# A nanobody against an HMG box domain-containing protein from Chlorella ohadii

A lone tryptophan stands out in this HMG box domain-containing protein, set in a helix amid a sequence rich in alanine and charged residues. The binder is a nanobody (VHH), numbered sequentially along its chain rather than by an antibody scheme.

Target sequence: MRLPAEKEAAREAAREVQTKWRANMSPAEKEAYREAMNEAQRTYRVNMSPAEKEAMNEARRDKRVNMSPAEKEAYREADRNKKKARTH

Starting nanobody: QVQLQESGGGLVQPGGSLRLSCAASGSTSGIYDMGWYRQAPGKQRELVAAIINGSFRRYADSVKGRFTISRDNAKNTVYLQMNSLKPEDTAVYYCTAGAFPDNAMYWGQGTQVTVSS

Predicted structure:
Amino acid sequence: MRLPAEKEAAREAAREVQTKWRANMSPAEKEAYREAMNEAQRTYRVNMSPAEKEAMNEARRDKRVNMSPAEKEAYREADRNKKKARTH
Amino acid sequence: QVQLQESGGGLVQPGGSLRLSCAASGSTSGIYDMGWYRQAPGKQRELVAAIINGSFRRYADSVKGRFTISRDNAKNTVYLQMNSLKPEDTAVYYCTAGAFPDNAMYWGQGTQVTVSS
């Protein structure tokens, strides 16, 4: 298990790379990407074990409980942006 | 947690071929995309190819027609078939995977590809 700060830094770097990659897609590529992501998400949810579902729910609760005020605001802003950018 | 292990790198002559493999292990049920980036000495890391759910593939312009990405979902393995290799393809190649639920992205340790006479 990696340290929390190292894990978060790796996640942020990875998101930046993905964001730049997605920003350069054509409209047709963005639509195909969205369709592929929706299918992948559906397959993931259908195949989740009860244990995996409980672990995911517990991790989400723990993350929310342990966030600083600044982290909570960054999370809320990122979540709002994902909703607005669903077609990208 | 997802661990990625690349293999298949090495030294090859110009015009030759290599096939890179990347096996994912750990909590792999949430992986939605896999891909390859590369970094040559003194250059920034760049996208080579990506595949999502076996249906969406994207390639860097510099490799189109020469490289093919594929994924075996049953083995949680992604492949990069590299044909007609050129010296400018010399780089460390990194496997990547994006995973639910947190849209986490994972990187392998890298495998060296050297194209030289």

Every binding verdict comes from a predicted interface, so structures and outcomes alike are computed, not measured. Mutations are always in the nanobody, and each variant is built on and compared with the incumbent, the best design so far. The first incumbent is the starting sequence, which has no reliable pose on the target.

## The CDR loops

For the variant with T28V and S29F in CDR1, N53S in CDR2 and M105L in CDR3, predicted affinity stays about level with the incumbent. The mutations mostly add hydrophobic character, but no dependable pose emerges, and none is kept.

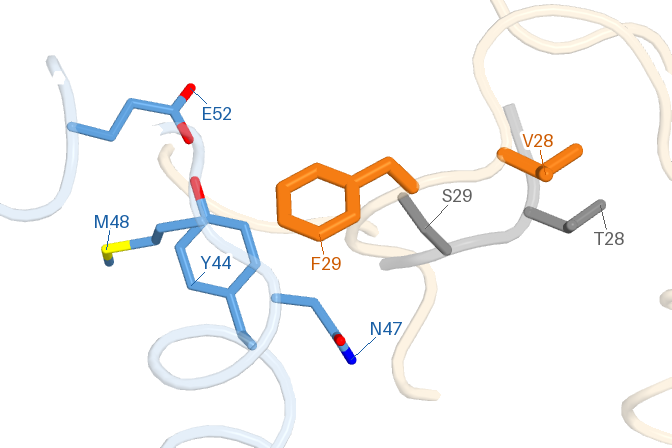
S29F and T28V near target Y44, N47, M48 and E52, with old side chains gray, new ones orange and target residues blue. Dashes in these pictures mark polar contacts in a single prediction; the discussion ignores those that don't recur across predictions.

Swapping in D33F (CDR1) and N53S is expected to leave the nanobody a weaker binder. An acid becomes an aromatic ring and an amide becomes a hydroxyl, but with neither design confidently placed, contacts cannot explain the drop.

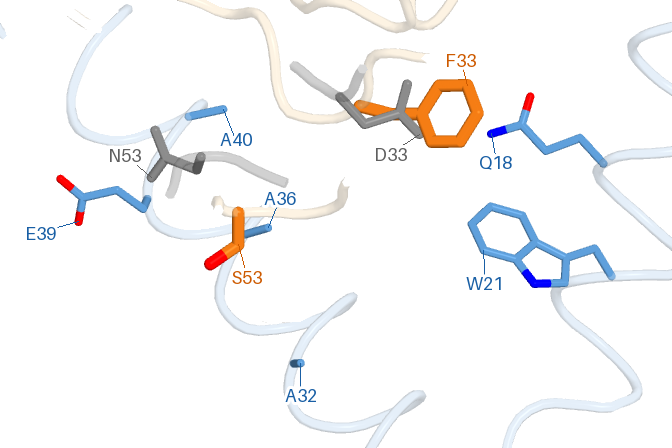
N53S and D33F with target Q18, W21, A36 and E39.

R58E in CDR2, together with F100Y, P101A and A104Y in CDR3, weakens predicted binding. The set reverses a charge and removes a proline's constraint on the loop. The pose remains uncertain, and so does the cause.

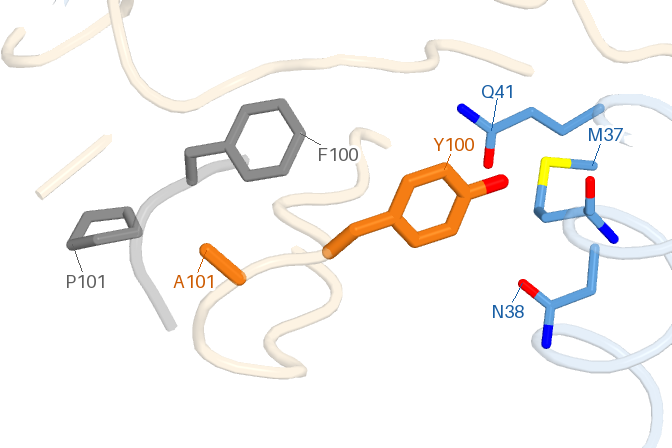
F100Y and P101A with target M37, N38 and Q41, the old binder laid onto the new pose.

Against the incumbent, A104E with M105Q is computed to be roughly equivalent. Making this stretch of CDR3 more polar does not settle the nanobody on the target.

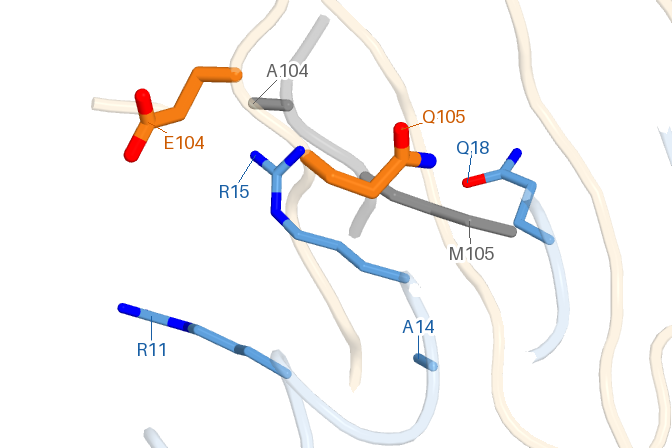
M105Q and A104E with target R11, A14, R15 and Q18.

For the nanobody carrying N53T and D102T (CDR3), modelled association is about on par with the incumbent. The threonines yield no trustworthy contacts, and the starting sequence stays in place.

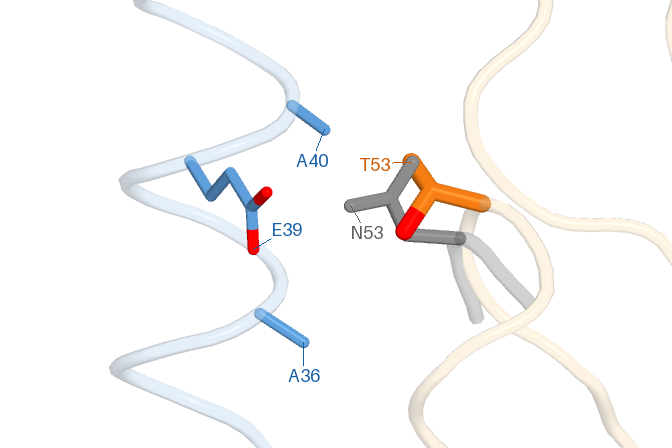
N53T with target A36, E39 and A40.

## CDR3 and the target's N-terminal helix

For the G98I, A104E and M105L variant, predicted affinity rises, making it the incumbent. A credible pose appears: E104 forms a salt bridge with target R11, while I98 grazes target Q18 and L105 grazes target A14.

An acid suits the arginine, and aliphatic side chains suit the small alanine and its surroundings. Yet A104E and M105L each appeared earlier without a gain, so the cause may be the isoleucine, which could stiffen CDR3 in place of glycine, or the combination.

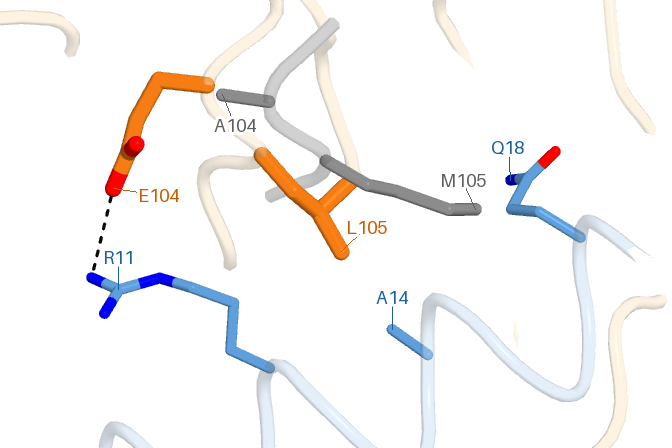
M105L and A104E with target R11, A14 and Q18.

## The face from target W21 to Y44

Introducing Y32W (CDR1) and F56K (CDR2) is predicted to give a weaker binder. In the incumbent, Y32 rests on target M37 and A40, and F56 lies across target M25, E29, A32 and Y33. The variant has no reliable pose. Lysine could in principle pair with target E29, but is probably a poor substitute for a ring on this largely nonpolar patch.

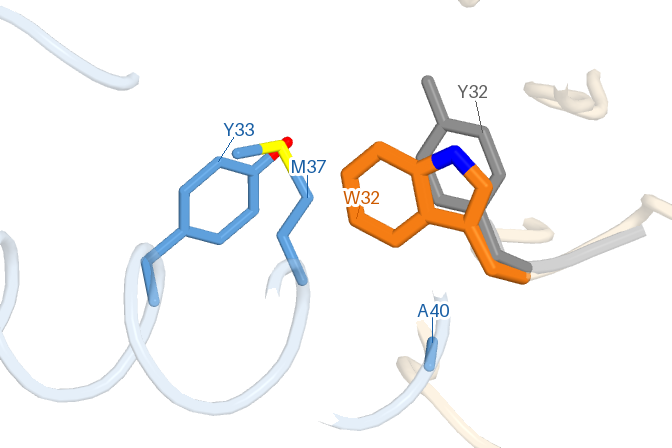
Y32W with target Y33, M37 and A40.

F100I with P101I weakens modelled binding. F100 had packed against target A40, Q41 and Y44, with P101 just brushing that tyrosine, and the pose now becomes uncertain. Isoleucines keep the loop hydrophobic, so shape may matter more here than greasiness.

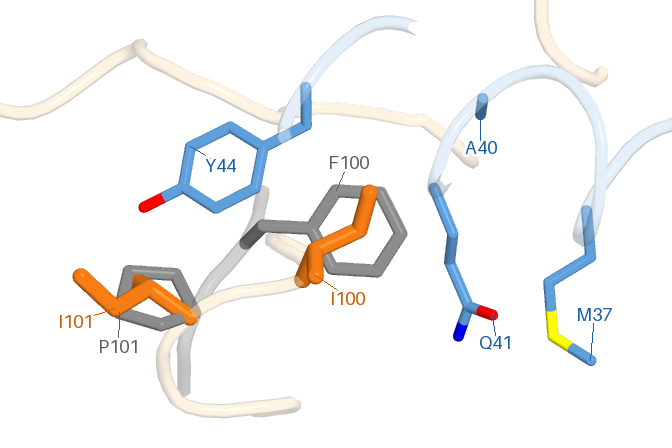
F100I and P101I with target M37, A40, Q41 and Y44.

Compared with the incumbent, the combination of Y32F, A50P (CDR2) and F100Q is predicted to be weaker. It removes a hydroxyl from the ring on target M37, puts proline where A50 meets target W21, and makes position 100 polar. Any of these could account for the loss of a defined pose.

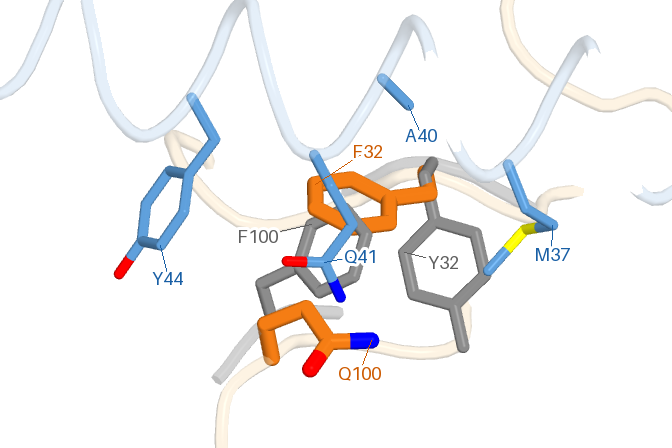
Y32F and F100Q with target M37, A40, Q41 and Y44.

For the nanobody carrying R58N, I98L, F100Y and P101T, predicted association is strongly disfavored, with no dependable pose. R58 had formed a salt bridge with target E29, hydrogen-bonded to the backbone of target W21 and N24, and packed on both and on M25. Asparagine lacks that reach and charge, although the accompanying CDR3 mutations may share the blame.

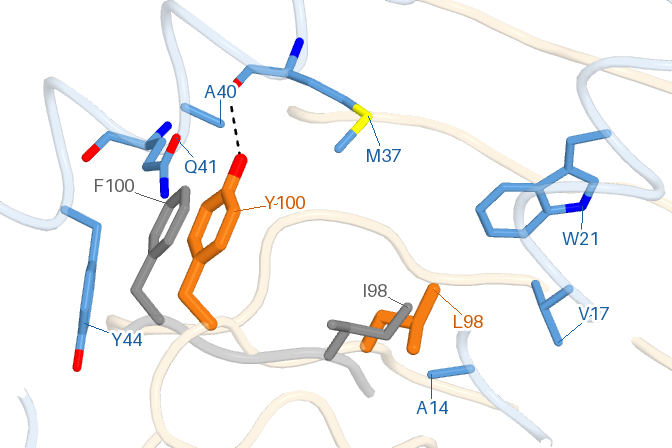
F100Y and I98L with target A14, V17, W21, M37, A40 and Y44.

## CDR1 and its neighbors around target Y44

For the S29F and N53G variant, predicted affinity rises, and it becomes the incumbent. S29 gives up a hydrogen bond to target E52, and F29 instead packs on target Y44, N47 and M48, plausible partners for an aromatic ring. Glycine at 53 drops the asparagine's contact with target A40.

Elsewhere, Y32 gains a hydrogen bond to target Q18, I98 settles against the same residue, and F56 reaches target A36. S29F brought no gain in the first variant, so any benefit probably depends on context.

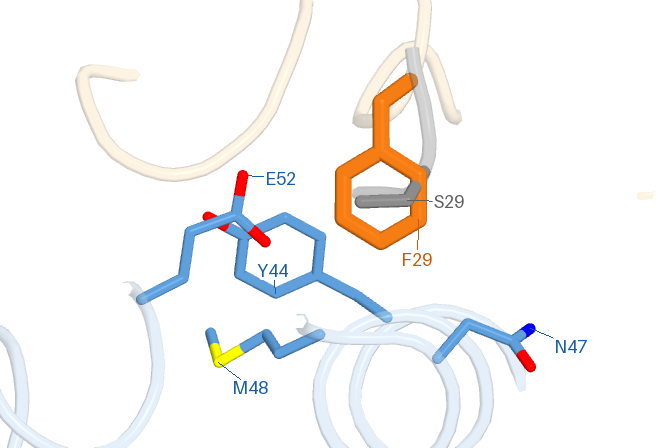
S29F with target Y44, N47, M48 and E52.

Swapping in Y32W and F100W is expected to leave a far weaker binder. Y32 had hydrogen-bonded to target Q18 and packed on target M37 and A40, while F100 covered target A40, Q41 and Y44. No reliable pose survives, perhaps because the larger rings crowd each other around the target alanine that both positions touched.

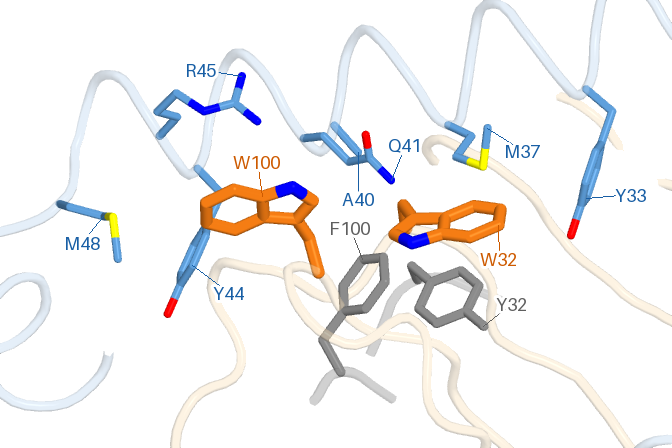
Y32W and F100W with target Y33, M37, A40, Q41 and Y44.

F29W with L105I greatly weakens predicted binding. The pose shifts, and W29 meets target T43 and N47, leaving Y44 and M48. L105 had made backbone hydrogen bonds with target R2 and A10 and packed on target A13 and A14, whereas I105 keeps only the A14 contact. Branching close to the backbone may spoil that fit.

Framework Y37 gains contacts with target A14 and Q18, and F56 with target E29. These evidently do not offset the losses, which include Y32's hydrogen bond and the packing of F56 on target A36 and I98 on target A14.

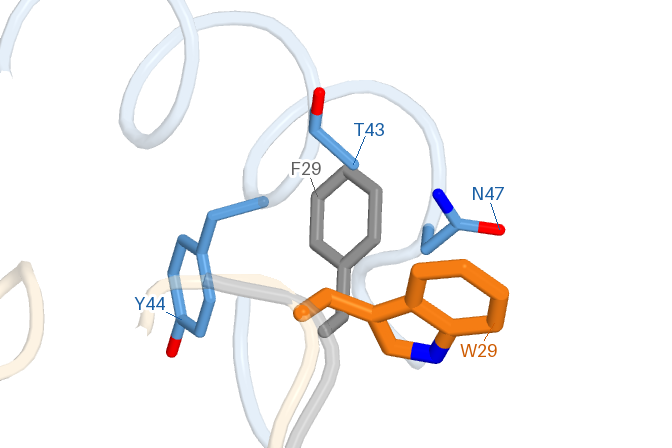
F29W with target T43, Y44 and N47, the old binder laid onto the new pose.

## Around target V17, Q18 and W21

Against the incumbent, D33F with I52V and R57T (both CDR2) and P101N is computed to be stronger, and the whole set is carried forward. D33 only skimmed target Q18, whereas F33 packs on target V17, Q18 and W21. V52 keeps the isoleucine's contacts with target Y33 and M37 and trades target A36 for W21. N101 sits more firmly on target Y44 than proline did, and position 57 makes no lasting contact either way.

F56, F100 and L105 extend their packing, while Y32 loses its hydrogen bond and its contact with target A40. Replacing an acid with a ring beside valine and tryptophan is a plausible source of the gain, but it is not isolated, and D33F was part of an earlier losing variant.

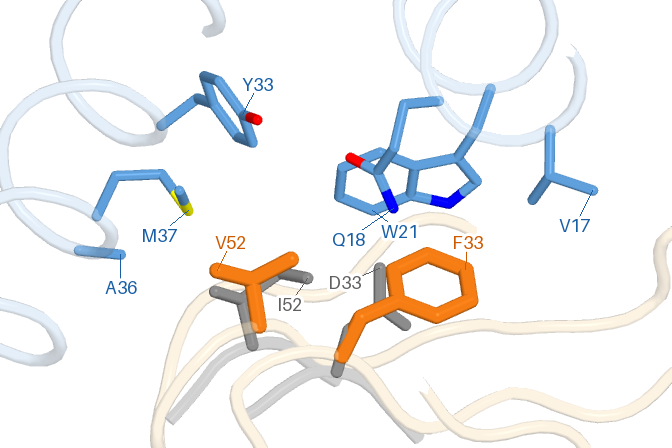
I52V and D33F with target V17, Q18, W21, Y33, A36 and M37.

For the nanobody carrying F56T and L105Y, modelled association is strongly disfavored, and the pose becomes unreliable. Threonine is probably too small to replace F56 across target W21, M25, E29, A32, Y33 and A36. Tyrosine may be too bulky where L105 lay against target A13, A14 and V17.

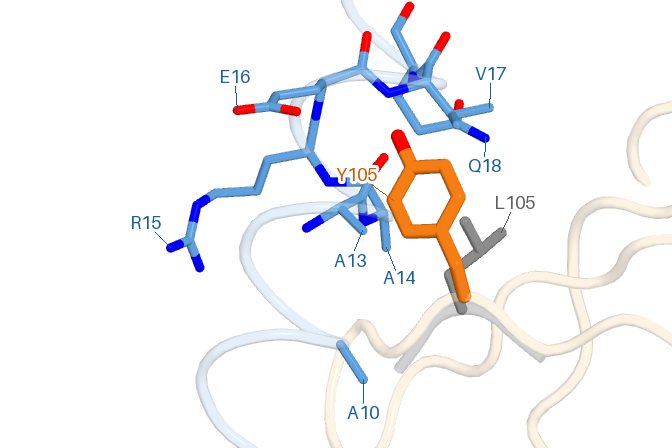
L105Y with target A10, A13, A14 and V17, the variant laid onto the earlier design's pose.

For the T28I and V52W variant, predicted affinity rises, and it takes over as incumbent. W52 retains the valine's contacts with target W21, Y33 and M37 and adds both packing and a hydrogen bond with target Q18. F56 loses touch with target W21 and A36. Position 28 has no consistent contact before or after, so the tryptophan, offering a broad ring and a hydrogen-bond donor, is the likelier contributor.

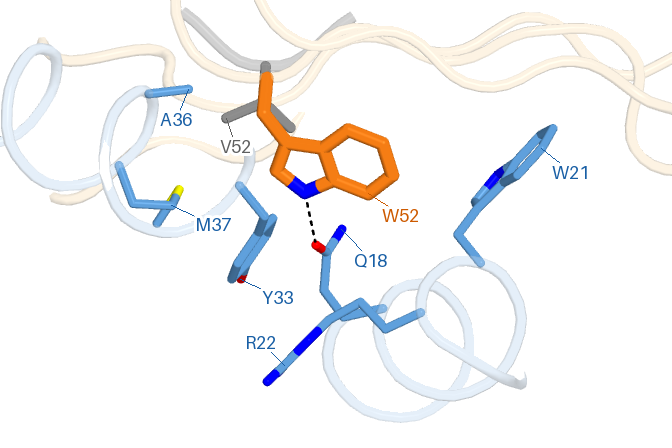
V52W with target Q18, W21, R22, Y33, A36 and M37.

Introducing F33W and R58Y is predicted to give a far weaker binder, with no dependable pose. Tryptophan may overfill the space F33 occupied against target V17, Q18 and W21. Tyrosine cannot reproduce R58's salt bridge with target E29 and is unlikely to match its hydrogen bonds to the backbone of target W21 and A23.

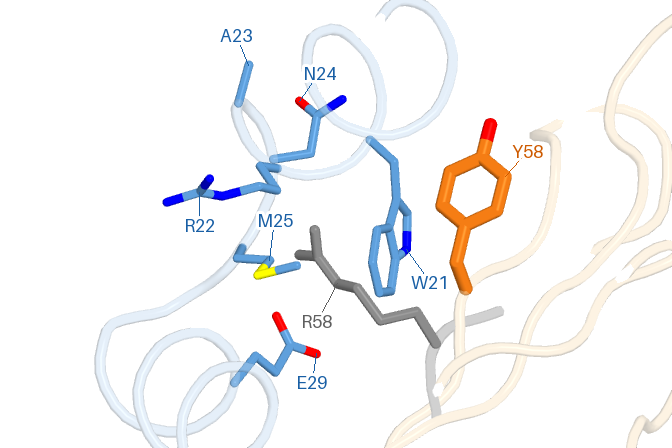
R58Y with target W21, A23, M25 and E29.

## The whole interface

The best design is the T28I and V52W variant, which also carries S29F, D33F, N53G, R57T, G98I, P101N, A104E and M105L. It has a confidently modelled interface and is predicted to bind far better than the start.

Final nanobody: QVQLQESGGGLVQPGGSLRLSCAASGSIFGIYFMGWYRQAPGKQRELVAAIWGGSFTRYADSVKGRFTISRDNAKNTVYLQMNSLKPEDTAVYYCTAIAFNDNELYWGQGTQVTVSS

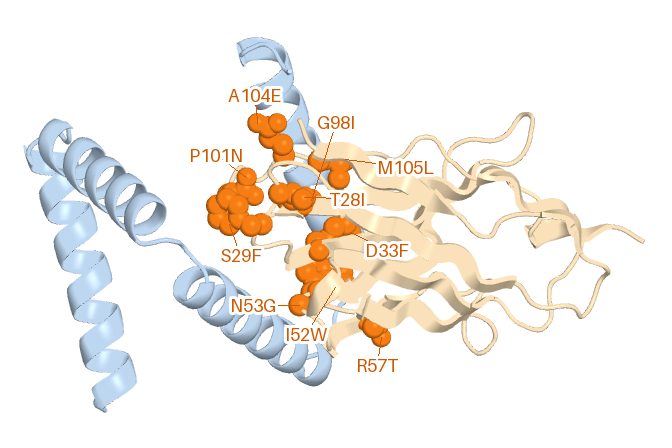
The final complex, with the target pale blue, the binder pale orange and side chains that differ from the start as orange spheres.

The predictions favor surrounding target W21 with nonpolar side chains: the nanobody's F33, A50, W52 and framework L47. Beside them, they favor arginine at 58 for target E29 and the nearby backbone, and phenylalanine at 56 for target M25 and Y33. Along the helix bearing target M37 and Y44, they prefer tyrosine at 32 and phenylalanine at 29 and 100. On the N-terminal side, they favor isoleucine at 98 and leucine at 105 against target A14, and glutamate at 104 for salt bridges with target R2 and R11.

Because mutations came in groups, these preferences are inferences. The predictions argue against replacing Y32, F56, R58 or F100, and against isoleucine or tyrosine at 105. Extra bulk is no general remedy: tryptophan appears in a gain at 52, but only in losses at 29, 32, 33 and 100.